Side-chain choices for a nanobody against a DUF3224 protein

The site on this DUF3224 domain-containing protein from Sphingomonadaceae posed a problem of mixed chemistry. Its strands set valines and glycines among hydroxyl groups, aromatic rings and charges, so a binder had to cover nonpolar surface without leaving buried polar groups unpaired. All structures and binding effects described here were computed, not measured.

Target sequence: MTVAVKGVLGADEALSGSLTQYSDGGTIELFGGARTHCVGSFTYKRGAKDALFGRGMLVCDDRRSGPFSFALKGMKHGSGTGTLSGQPYSFTF

Starting nanobody sequence: QVQLQESGGGLVQPGGSLRLSCAASGFTVSHFIMSWVRQAPGEGREWVSSIIGPGARTYYADSVKGRFTIARDNVKNTLYLLMDSLKSDDTAVYYCARSAGFSPTSAYSWGQGTQVTVSS

Predicted starting complex, target first:
């Protein structure tokens, strides 16, 4: 199941892309400026009260990388955060 | 239960070729970043190559670029490393990983490794 993603890297670099969920985890793809073409993978973790989270790593064509996590709000929506070589980003879907 | 099983290592002369295989179970290889990581005697682990996502984007360490090819077979749920023009510096245990990035240490799961020895 693939959903559209929107986000921001740092102060003002707009991100767009997609998040694809499978039963065993999934992928995220994010695009921003010309240097920002990134893909990641994640697995699921259970949190408090059986809340479901994704945790993974994002890697970019220019070799920037960093961890991310997201929380699901139902099957199709959620929000997350991460870092790319120390620079924060956030996204929603 | 996630499992990764490497095979295909061996003794080969400089300039030779090998194909390593990594059979995966408990997850689908095309859903994740899959990597080869190697460890030479007395050294830390070195990231070698990764294949990412449904589009099968591939990445290589500079030391192997042009000589090694990462591939996967989604029907067999298997990852491959095709190694050509082997050098003595390629001697190492090669590990298959369901990785979290290009790091030699960030992985969700690892295989037990397969030995590659390049010696005349």
């Amino acid at each position: 199941m693939t959903v559209a993603v929107k986000g921001v890297l740092g102060a003002d670099e707009a991100l767009s892309g997609s998040l694809t969920q499978y039963s065993d985890g999934g992928t995220i793809e994010l695009f921003g400026g010309a240097r920002t073409h990134c893909v990641g993978s994640f697995t699921y973790k259970r949190g408090a009260k059986d809340a479901l989270f994704g945790r993974g790593m994002l890697v970019c064509d220019d070799r920037r990388s960093g961890p991310f996590s997201f929380a699901l709000k139902g099957m199709k929506h959620g929000s997350g955060t991460g870092t790319l070589s120390g620079q924060p980003y956030s996204f929603t879907f | 239960q996630v499992q990764l099983q490497e095979s295909g290592g061996g003794l080969v002369q400089p300039g030779g070729s090998l194909r390593l295989s990594c059979a995966a179970s408990g997850f689908t290889v095309s859903h994740f970043i899959m990597s080869w990581v190697r460890q030479a005697p007395g050294e830390g682990r070195e990231w070698v190559s990764s294949i990412i996502g449904p589009g099968a984007r591939t990445y290589y360490a500079d030391s192997v670029k042009g000589r090694f090819t990462i591939a996967r077979d989604n029907v067999k749920n298997t990852l491959y490393l095709l190694m050509d023009s082997l050098k003595s510096d390629d001697t190492a245990v090669y590990y298959c990983a369901r990785s979290a990035g290009f790091s030699p240490t960030s992985a969700y799961s690892w295989g037990q490794g397969t030995q590659v020895t390049v010696s005349s």

Numbering is sequential along each chain and follows no antibody scheme. Each variant was made from the best design so far, called the template.

With T28K/H31R/I52F, the binder was expected to bind less tightly. In the template, CDR1 residues Thr28 and His31 hydrogen-bonded to target Asp24, His31 lay against target Tyr22, and Ile52 in CDR2 covered target Val39. The larger replacements may have crowded these sites, but the variant could not be placed reliably.

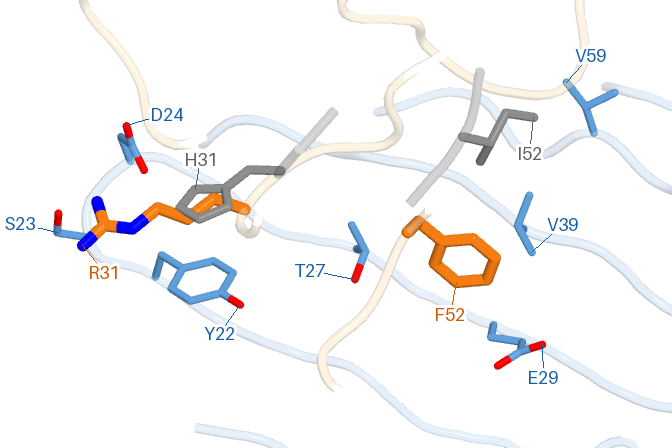
H31R and I52F are shown with old side chains gray, new ones orange, and target residues including Tyr22, Asp24 and Val39 blue. Each close-up shows one of several predicted models, with close polar atoms joined by dashes; a bond that most other predictions lack is treated as absent in the text.

In the modelled complex, H31I/I52G/Y108V bound less favorably than the template. It removed the binder's histidine at target Asp24, its isoleucine at target Val39, and a CDR3 tyrosine that met target Thr43 and the Arg55 backbone. No dependable pose emerged to show which loss mattered.

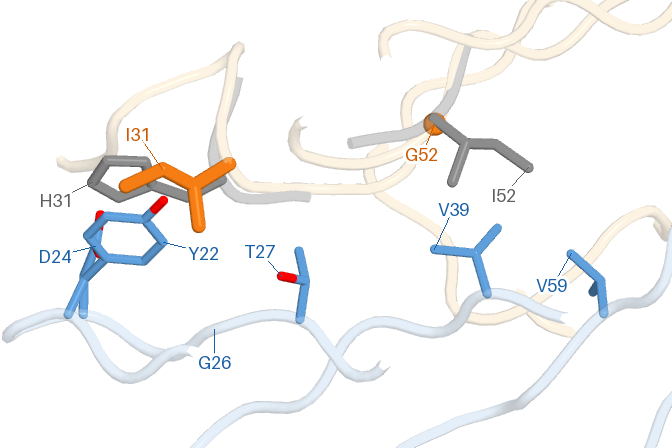
H31I and I52G are overlaid on the template pose near target Tyr22, Asp24 and Val39.

When H31F/F102M was introduced, the prediction was a large impairment. Phenylalanine could not reproduce the histidine's hydrogen bond to target Asp24, and flexible methionine replaced a CDR3 ring resting on target Val59 and Arg63. Either could have contributed, although the new geometry was uncertain.

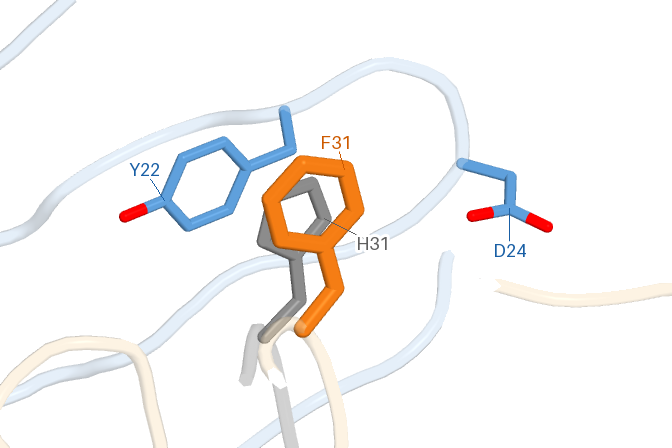
H31F is shown beside target Tyr22 and Asp24.

For binding to the target, R57K/S99D/Y108W was predicted to be beneficial. Binder Lys57 preserved the salt bridge to target Asp61. In CDR3, Asp99 hydrogen-bonded to target Ser41, which serine had only grazed, while Trp108 lay against target Thr43 and Arg55 without the tyrosine's hydrogen bond. A carboxylate is a good acceptor for a serine hydroxyl, making Asp99 a plausible but unisolated contributor. All three substitutions were carried forward.

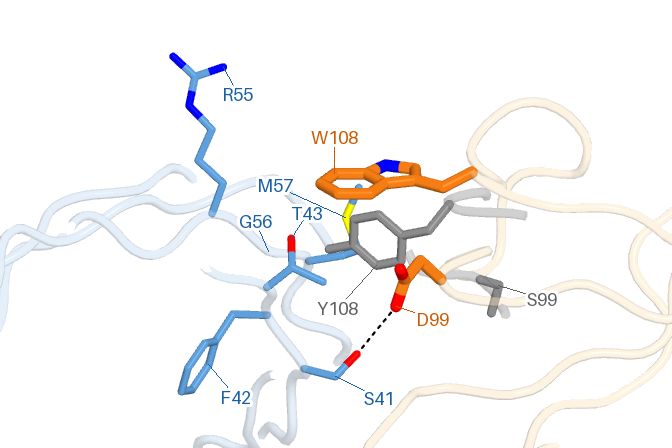
Y108W and S99D are shown with target Ser41, Thr43 and Arg55.

The model suggested that K57R/Y59F/W108H raised affinity further. The binder shifted, and its restored Arg57 paired with target Glu29 instead of Asp61. Binder Phe59, lacking the hydroxyl that had bonded to target Asp61, settled against target His37, while binder His108 made no lasting contact. Binder Ile33 and Ile52 also reached target Val39 and Thr27, respectively. The gain may have reflected this new seating as a whole, and the variant became the template.

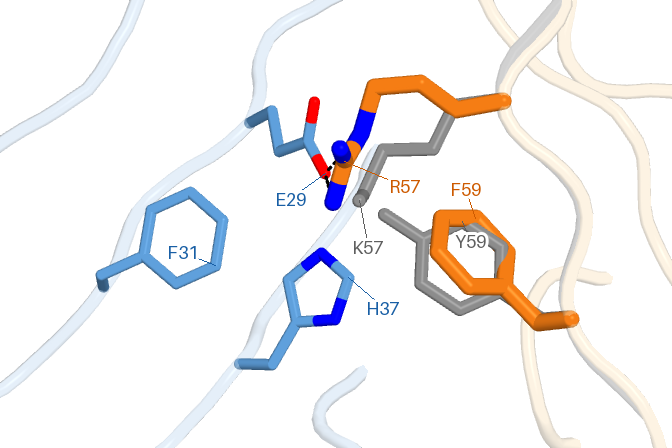
K57R and Y59F are shown in the variant's pose with target Glu29, Phe31 and His37.

With T28R/R57Y, binding was expected to be much weaker. Binder Arg28 regained a backbone hydrogen bond to target Asp24, and binder Tyr57 hydrogen-bonded to target Glu29 while touching His37 and Val39. However, the salt bridge disappeared and the binder moved, suggesting that added contacts did not compensate for the charge pair and previous seating.

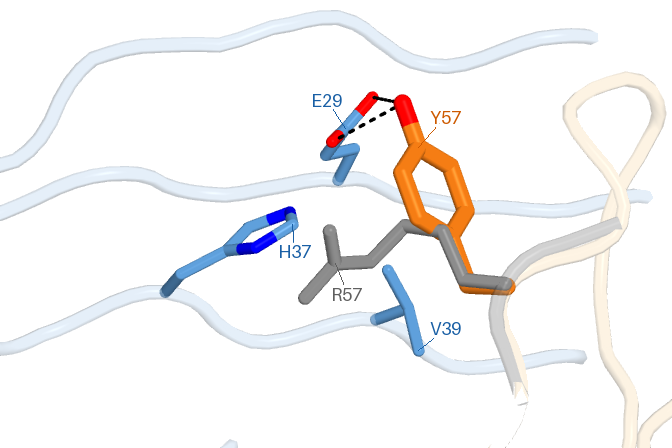
R57Y is shown with target Glu29, His37 and Val39.

In the computed complex, I33L/S106E bound about as favorably as the template, which was retained. Binder Leu33 kept the backbone hydrogen bond to target Ser41 but moved from target Val39 and Gly40 to Met57 and Val59 as the pose changed. Binder Glu106 replaced a marginal serine and found no stable partner. One nonpolar patch may have stood in for another.

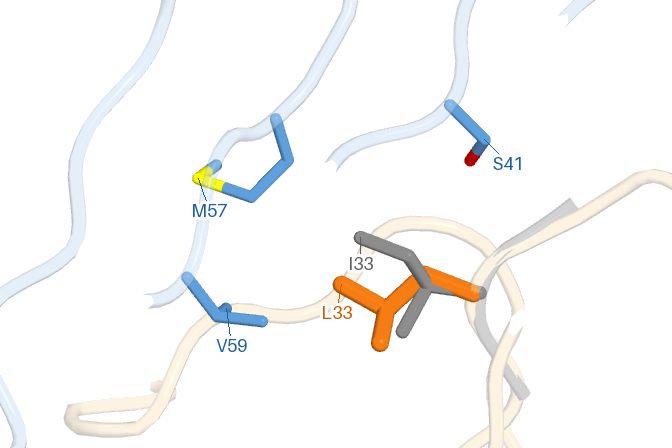
I33L is shown with target Ser41, Met57 and Val59.

When F32Y/I33L/P54I was introduced, the computed verdict was impairment. Binder Tyr32 added hydrogen bonds to target Asp24, and binder Leu33 again moved to target Met57 and Val59. In CDR2, Pro54 had rested on target Thr20, whereas isoleucine only brushed target Tyr22. Losing the rigid proline and shifting the pose may have outweighed the new bonds.

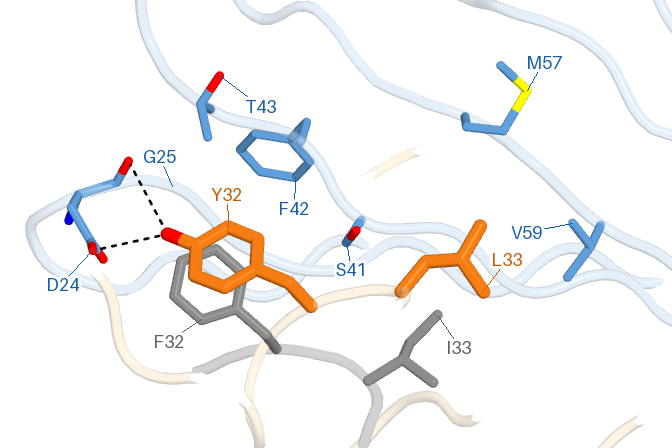
F32Y and I33L are shown with target Asp24, Ser41, Met57 and Val59.

For predicted binding, I52V/F102S was strongly detrimental. Binder Phe102 had spread across target His37, Val39, Val59, Cys60 and Asp61, whereas serine scarcely reached the surface. The shorter binder Val52 kept target Val39 but traded Thr27 for GGly40 in a shifted pose. Loss of the broad aromatic contact seemed the likelier cause, though the substitutions were not separated.

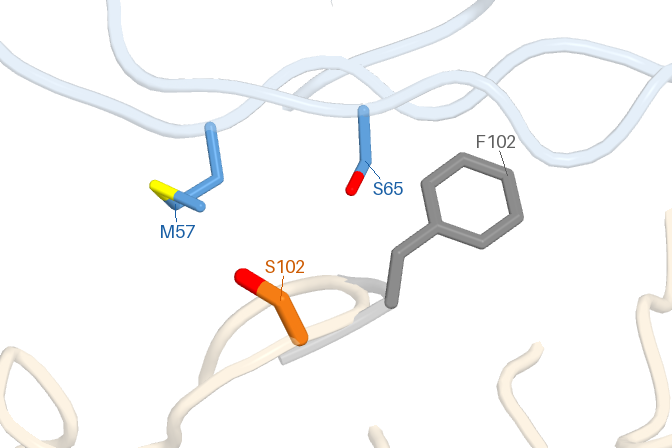
F102S is shown with target Met57 and Ser65.

The model put affinity far lower with I33T/R57Q/F102Y and gave no trustworthy pose. These substitutions added hydroxyls to hydrophobic side chains that had met target Val39 and removed the charge facing target Glu29. Burying a hydroxyl without a partner is costly, which may have compounded the lost salt bridge.

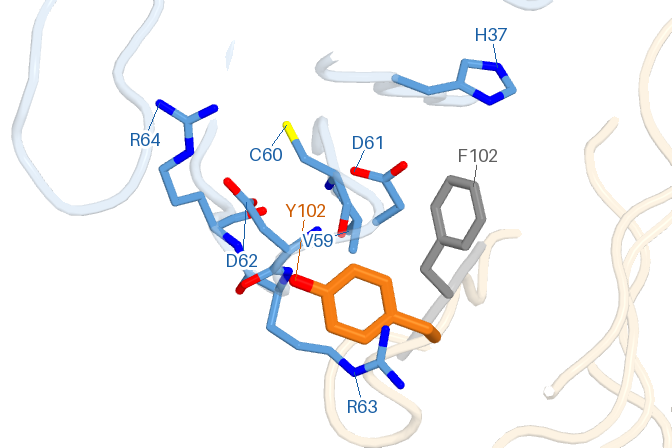
F102Y is overlaid on the template pose near target His37, Val59, Cys60 and Asp61.

With F32Y/F59Y/A100F, the binder was expected to bind far less tightly. Its Tyr32 retained only target Thr43 from the phenylalanine's footprint, its Tyr59 left target His37 to hydrogen-bond with Asp61, and its Phe100, like alanine, made no steady contact. The accompanying shift also drew binder Ile33 off target Val39, so the penalty may have been spread across the interface.

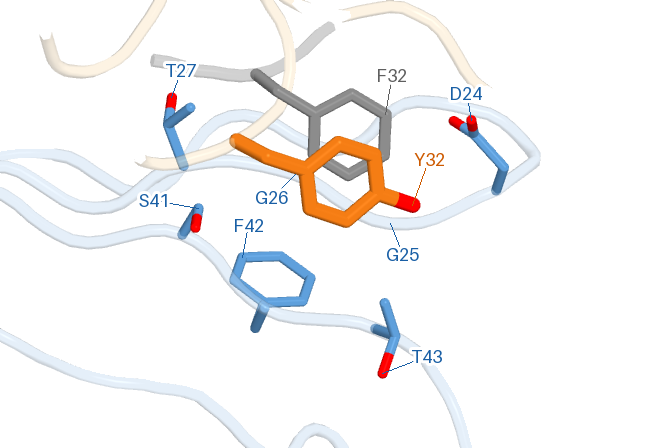
F32Y is shown with target Asp24, Ser41 and Thr43.

In the modelled complex, T28N/P54N/S106I bound about as well as the template and was not adopted. Binder positions 28 and 106 remained at the fringe. Binder Asn54 gave up the proline's contact with target Thr20, while binder Ser103 gained target Val59. Proline therefore appeared dispensable in this combination, in which the pose held.

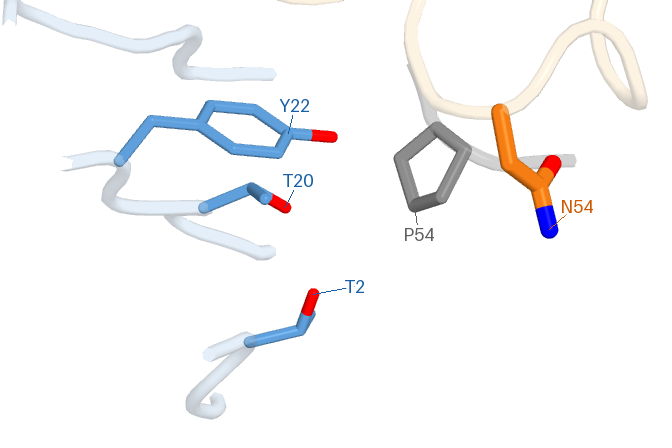
P54N is shown with target Thr2, Thr20 and Tyr22.

Introducing I33L/G53V/F59N brought a predicted impairment. Binder Asn59 lost the ring's packing against target His37, binder Val53 only skimmed target Thr27 as glycine had, and binder Leu33 again shifted to target Met57 and Val59. Since leucine had been tolerated once, the missing ring or the replaced loop glycine was more suspect.

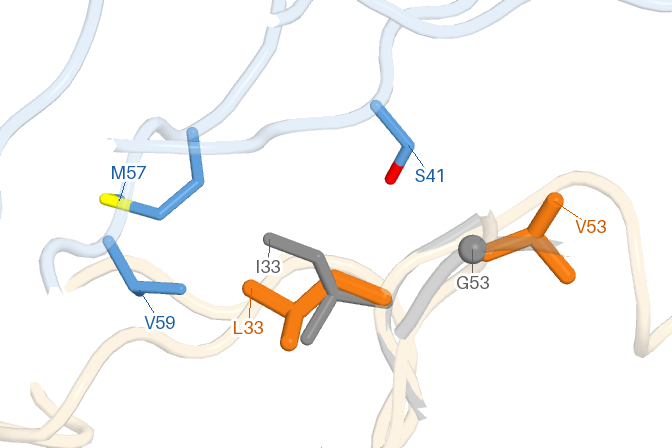
I33L and G53V are shown with target Ser41, Met57 and Val59.

For binding, G101R/F102Y/S106G was computed to be detrimental. Binder Arg101 formed a salt bridge to target Asp61 that glycine could not offer, but binder Tyr102 covered only target Val59 and Arg63, and binder Gly106 lost a faint contact. Binder Phe59 also left target His37. The new charge pair apparently did not repay the reduced aromatic packing.

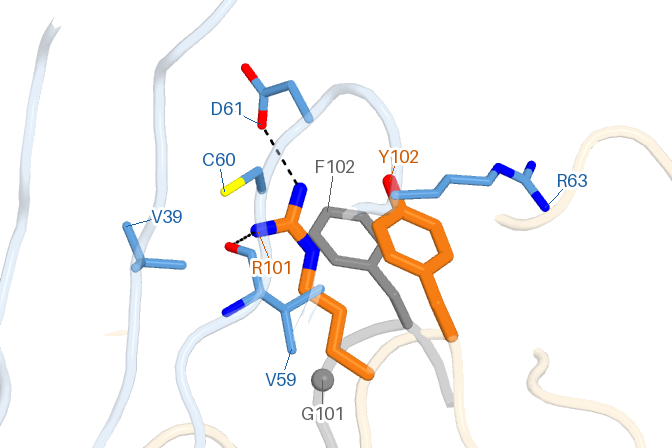
F102Y and G101R are shown with target Val59, Asp61 and Arg63.

The model suggested that T28R/F59Y left affinity higher than before, and both substitutions entered the template. Binder Tyr59 stayed against target His37 and added a hydrogen bond to target Glu29, with which binder Arg57 kept its salt bridge despite looser packing. Binder Arg28 had no steady contact, where threonine had grazed target Asp24. The hydroxyl donating to a carboxylate offered the clearest explanation, although an effect of the added positive charge could not be excluded.

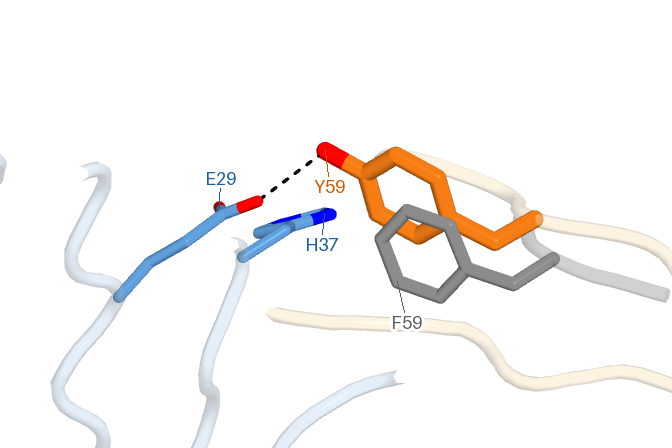
F59Y is shown with target Glu29 and His37.

With S30R/F32I/Y59G, much weaker binding was expected. Besides enlarging a peripheral serine, this variant removed the binder rings that had engaged target Asp24, Ser41 and Thr43 on one side and target Glu29 and His37 on the other. Those losses were a plausible cause, but its placement was too uncertain to interpret.

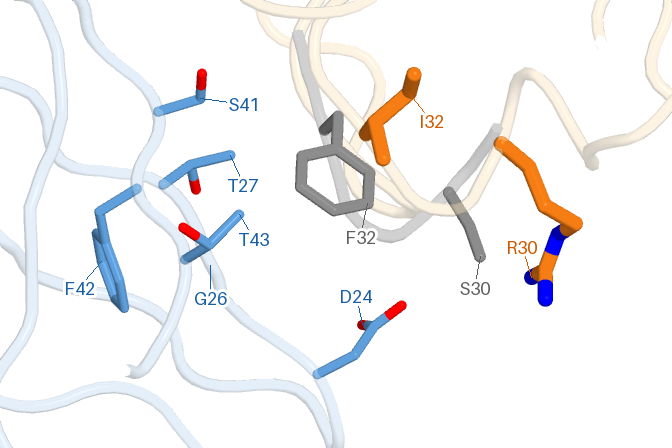
F32I and S30R are shown with target Asp24, Ser41 and Thr43.

In the computed complex, P54D/F102L bound far less favorably than the template. Binder Asp54 lost target Thr20, and binder Leu102 left the patch around target His37 and Cys60 for Val59 and Arg63 as the pose moved. Hydrophobicity alone may not have replaced a flat ring, though the added negative charge near an acidic surface could also have hurt.

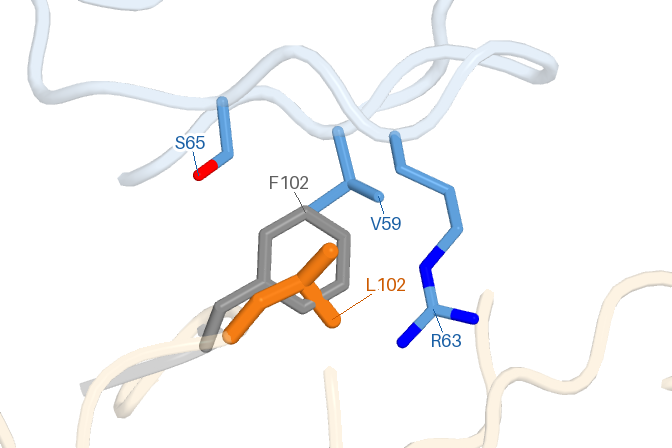
F102L is shown with target Val59, Arg63 and Ser65.

When G53N/R98F/G101D was introduced, the prediction was severe impairment. Binder Phe98 sat more closely on target Thr43 than arginine had, while binder Asn53 and Asp101 remained as marginal as the glycines. The binder shifted and its Tyr59 lost the bond to target Glu29. The substituted residues' own contacts did not explain the result, but the glycines may have permitted useful loop shapes.

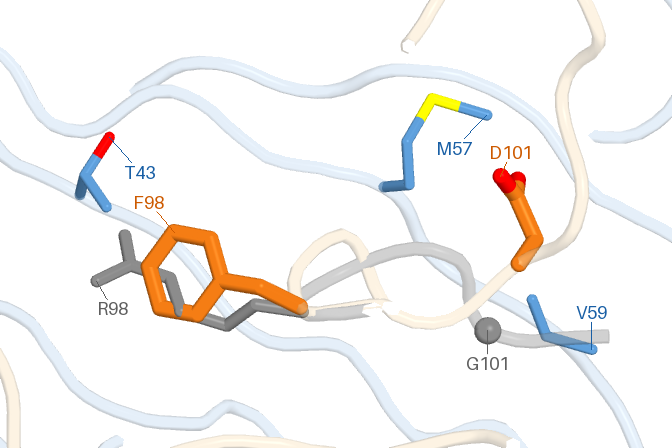
G101D and R98F are shown with target Thr43, Met57 and Val59.

The model indicated much lower affinity for P54G/A100Q/G101L. Binder Leu101 gained packing on target Met57 and Val59, but binder Gly54 lost target Thr20 and binder Gln100 found no partner. The pose changed, again parting binder Tyr59 from target Glu29. Extra bulk in CDR3 or a looser CDR2 may have unseated the binder.

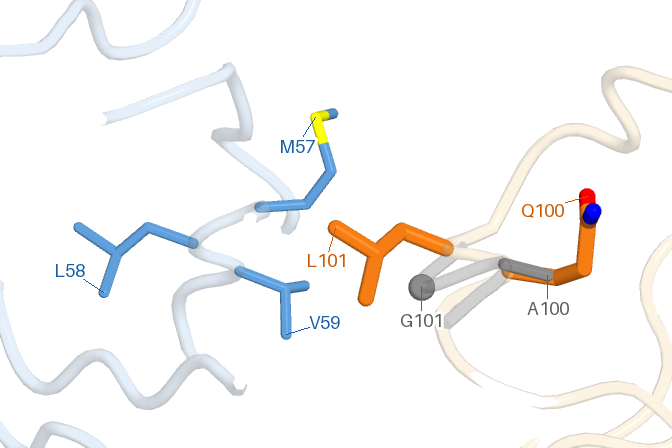
G101L and A100Q are shown with target Met57, Leu58 and Val59.

The best design overall was the template reached with T28R/F59Y. Because binder positions 57 and 59 had returned to their original residues, it differed from the start only by T28R/S99D/Y108H. It was predicted to bind far better than the starting nanobody, with moderate confidence in the modelled interface.

Final sequence: QVQLQESGGGLVQPGGSLRLSCAASGFRVSHFIMSWVRQAPGEGREWVSSIIGPGARTYYADSVKGRFTIARDNVKNTLYLLMDSLKSDDTAVYYCARDAGFSPTSAHSWGQGTQVTVSS

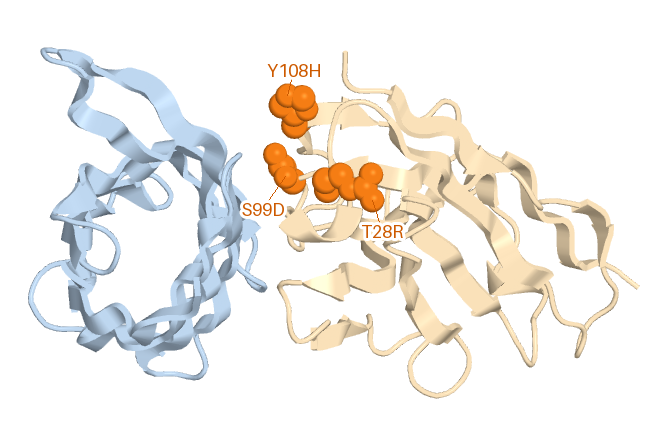
The final complex is shown with the target pale blue, the binder pale orange, and the T28R/S99D/Y108H side chains as orange spheres.

The predictions favored a nonpolar center around target Val39, covered by binder Ile33, Ile52 and Phe102, with matched polar partners around it. In CDR2, these were a positive Arg57 and an aromatic hydrogen-bond donor, Tyr59, both directed at target Glu29. Binder Asp99 supplied an acceptor for target Ser41, binder His31 a polar ring for target Tyr22 and Asp24, and binder Phe32 a plain ring across target Asp24, Ser41 and Thr43. Binder positions 28 and 108 needed no steady contact.

The predictions disfavored every variant that replaced binder His31, Phe32, Ile52 or Phe102, neutralized position 57, removed the ring at 59, or added side chains at Gly53 or Gly101. Because substitutions always came in groups, these preferences remained inferences. Overall, the models favored adding hydrogen-bond partners while preserving the central packing, and avoiding bulk that gained a local contact but displaced the rest of the binder.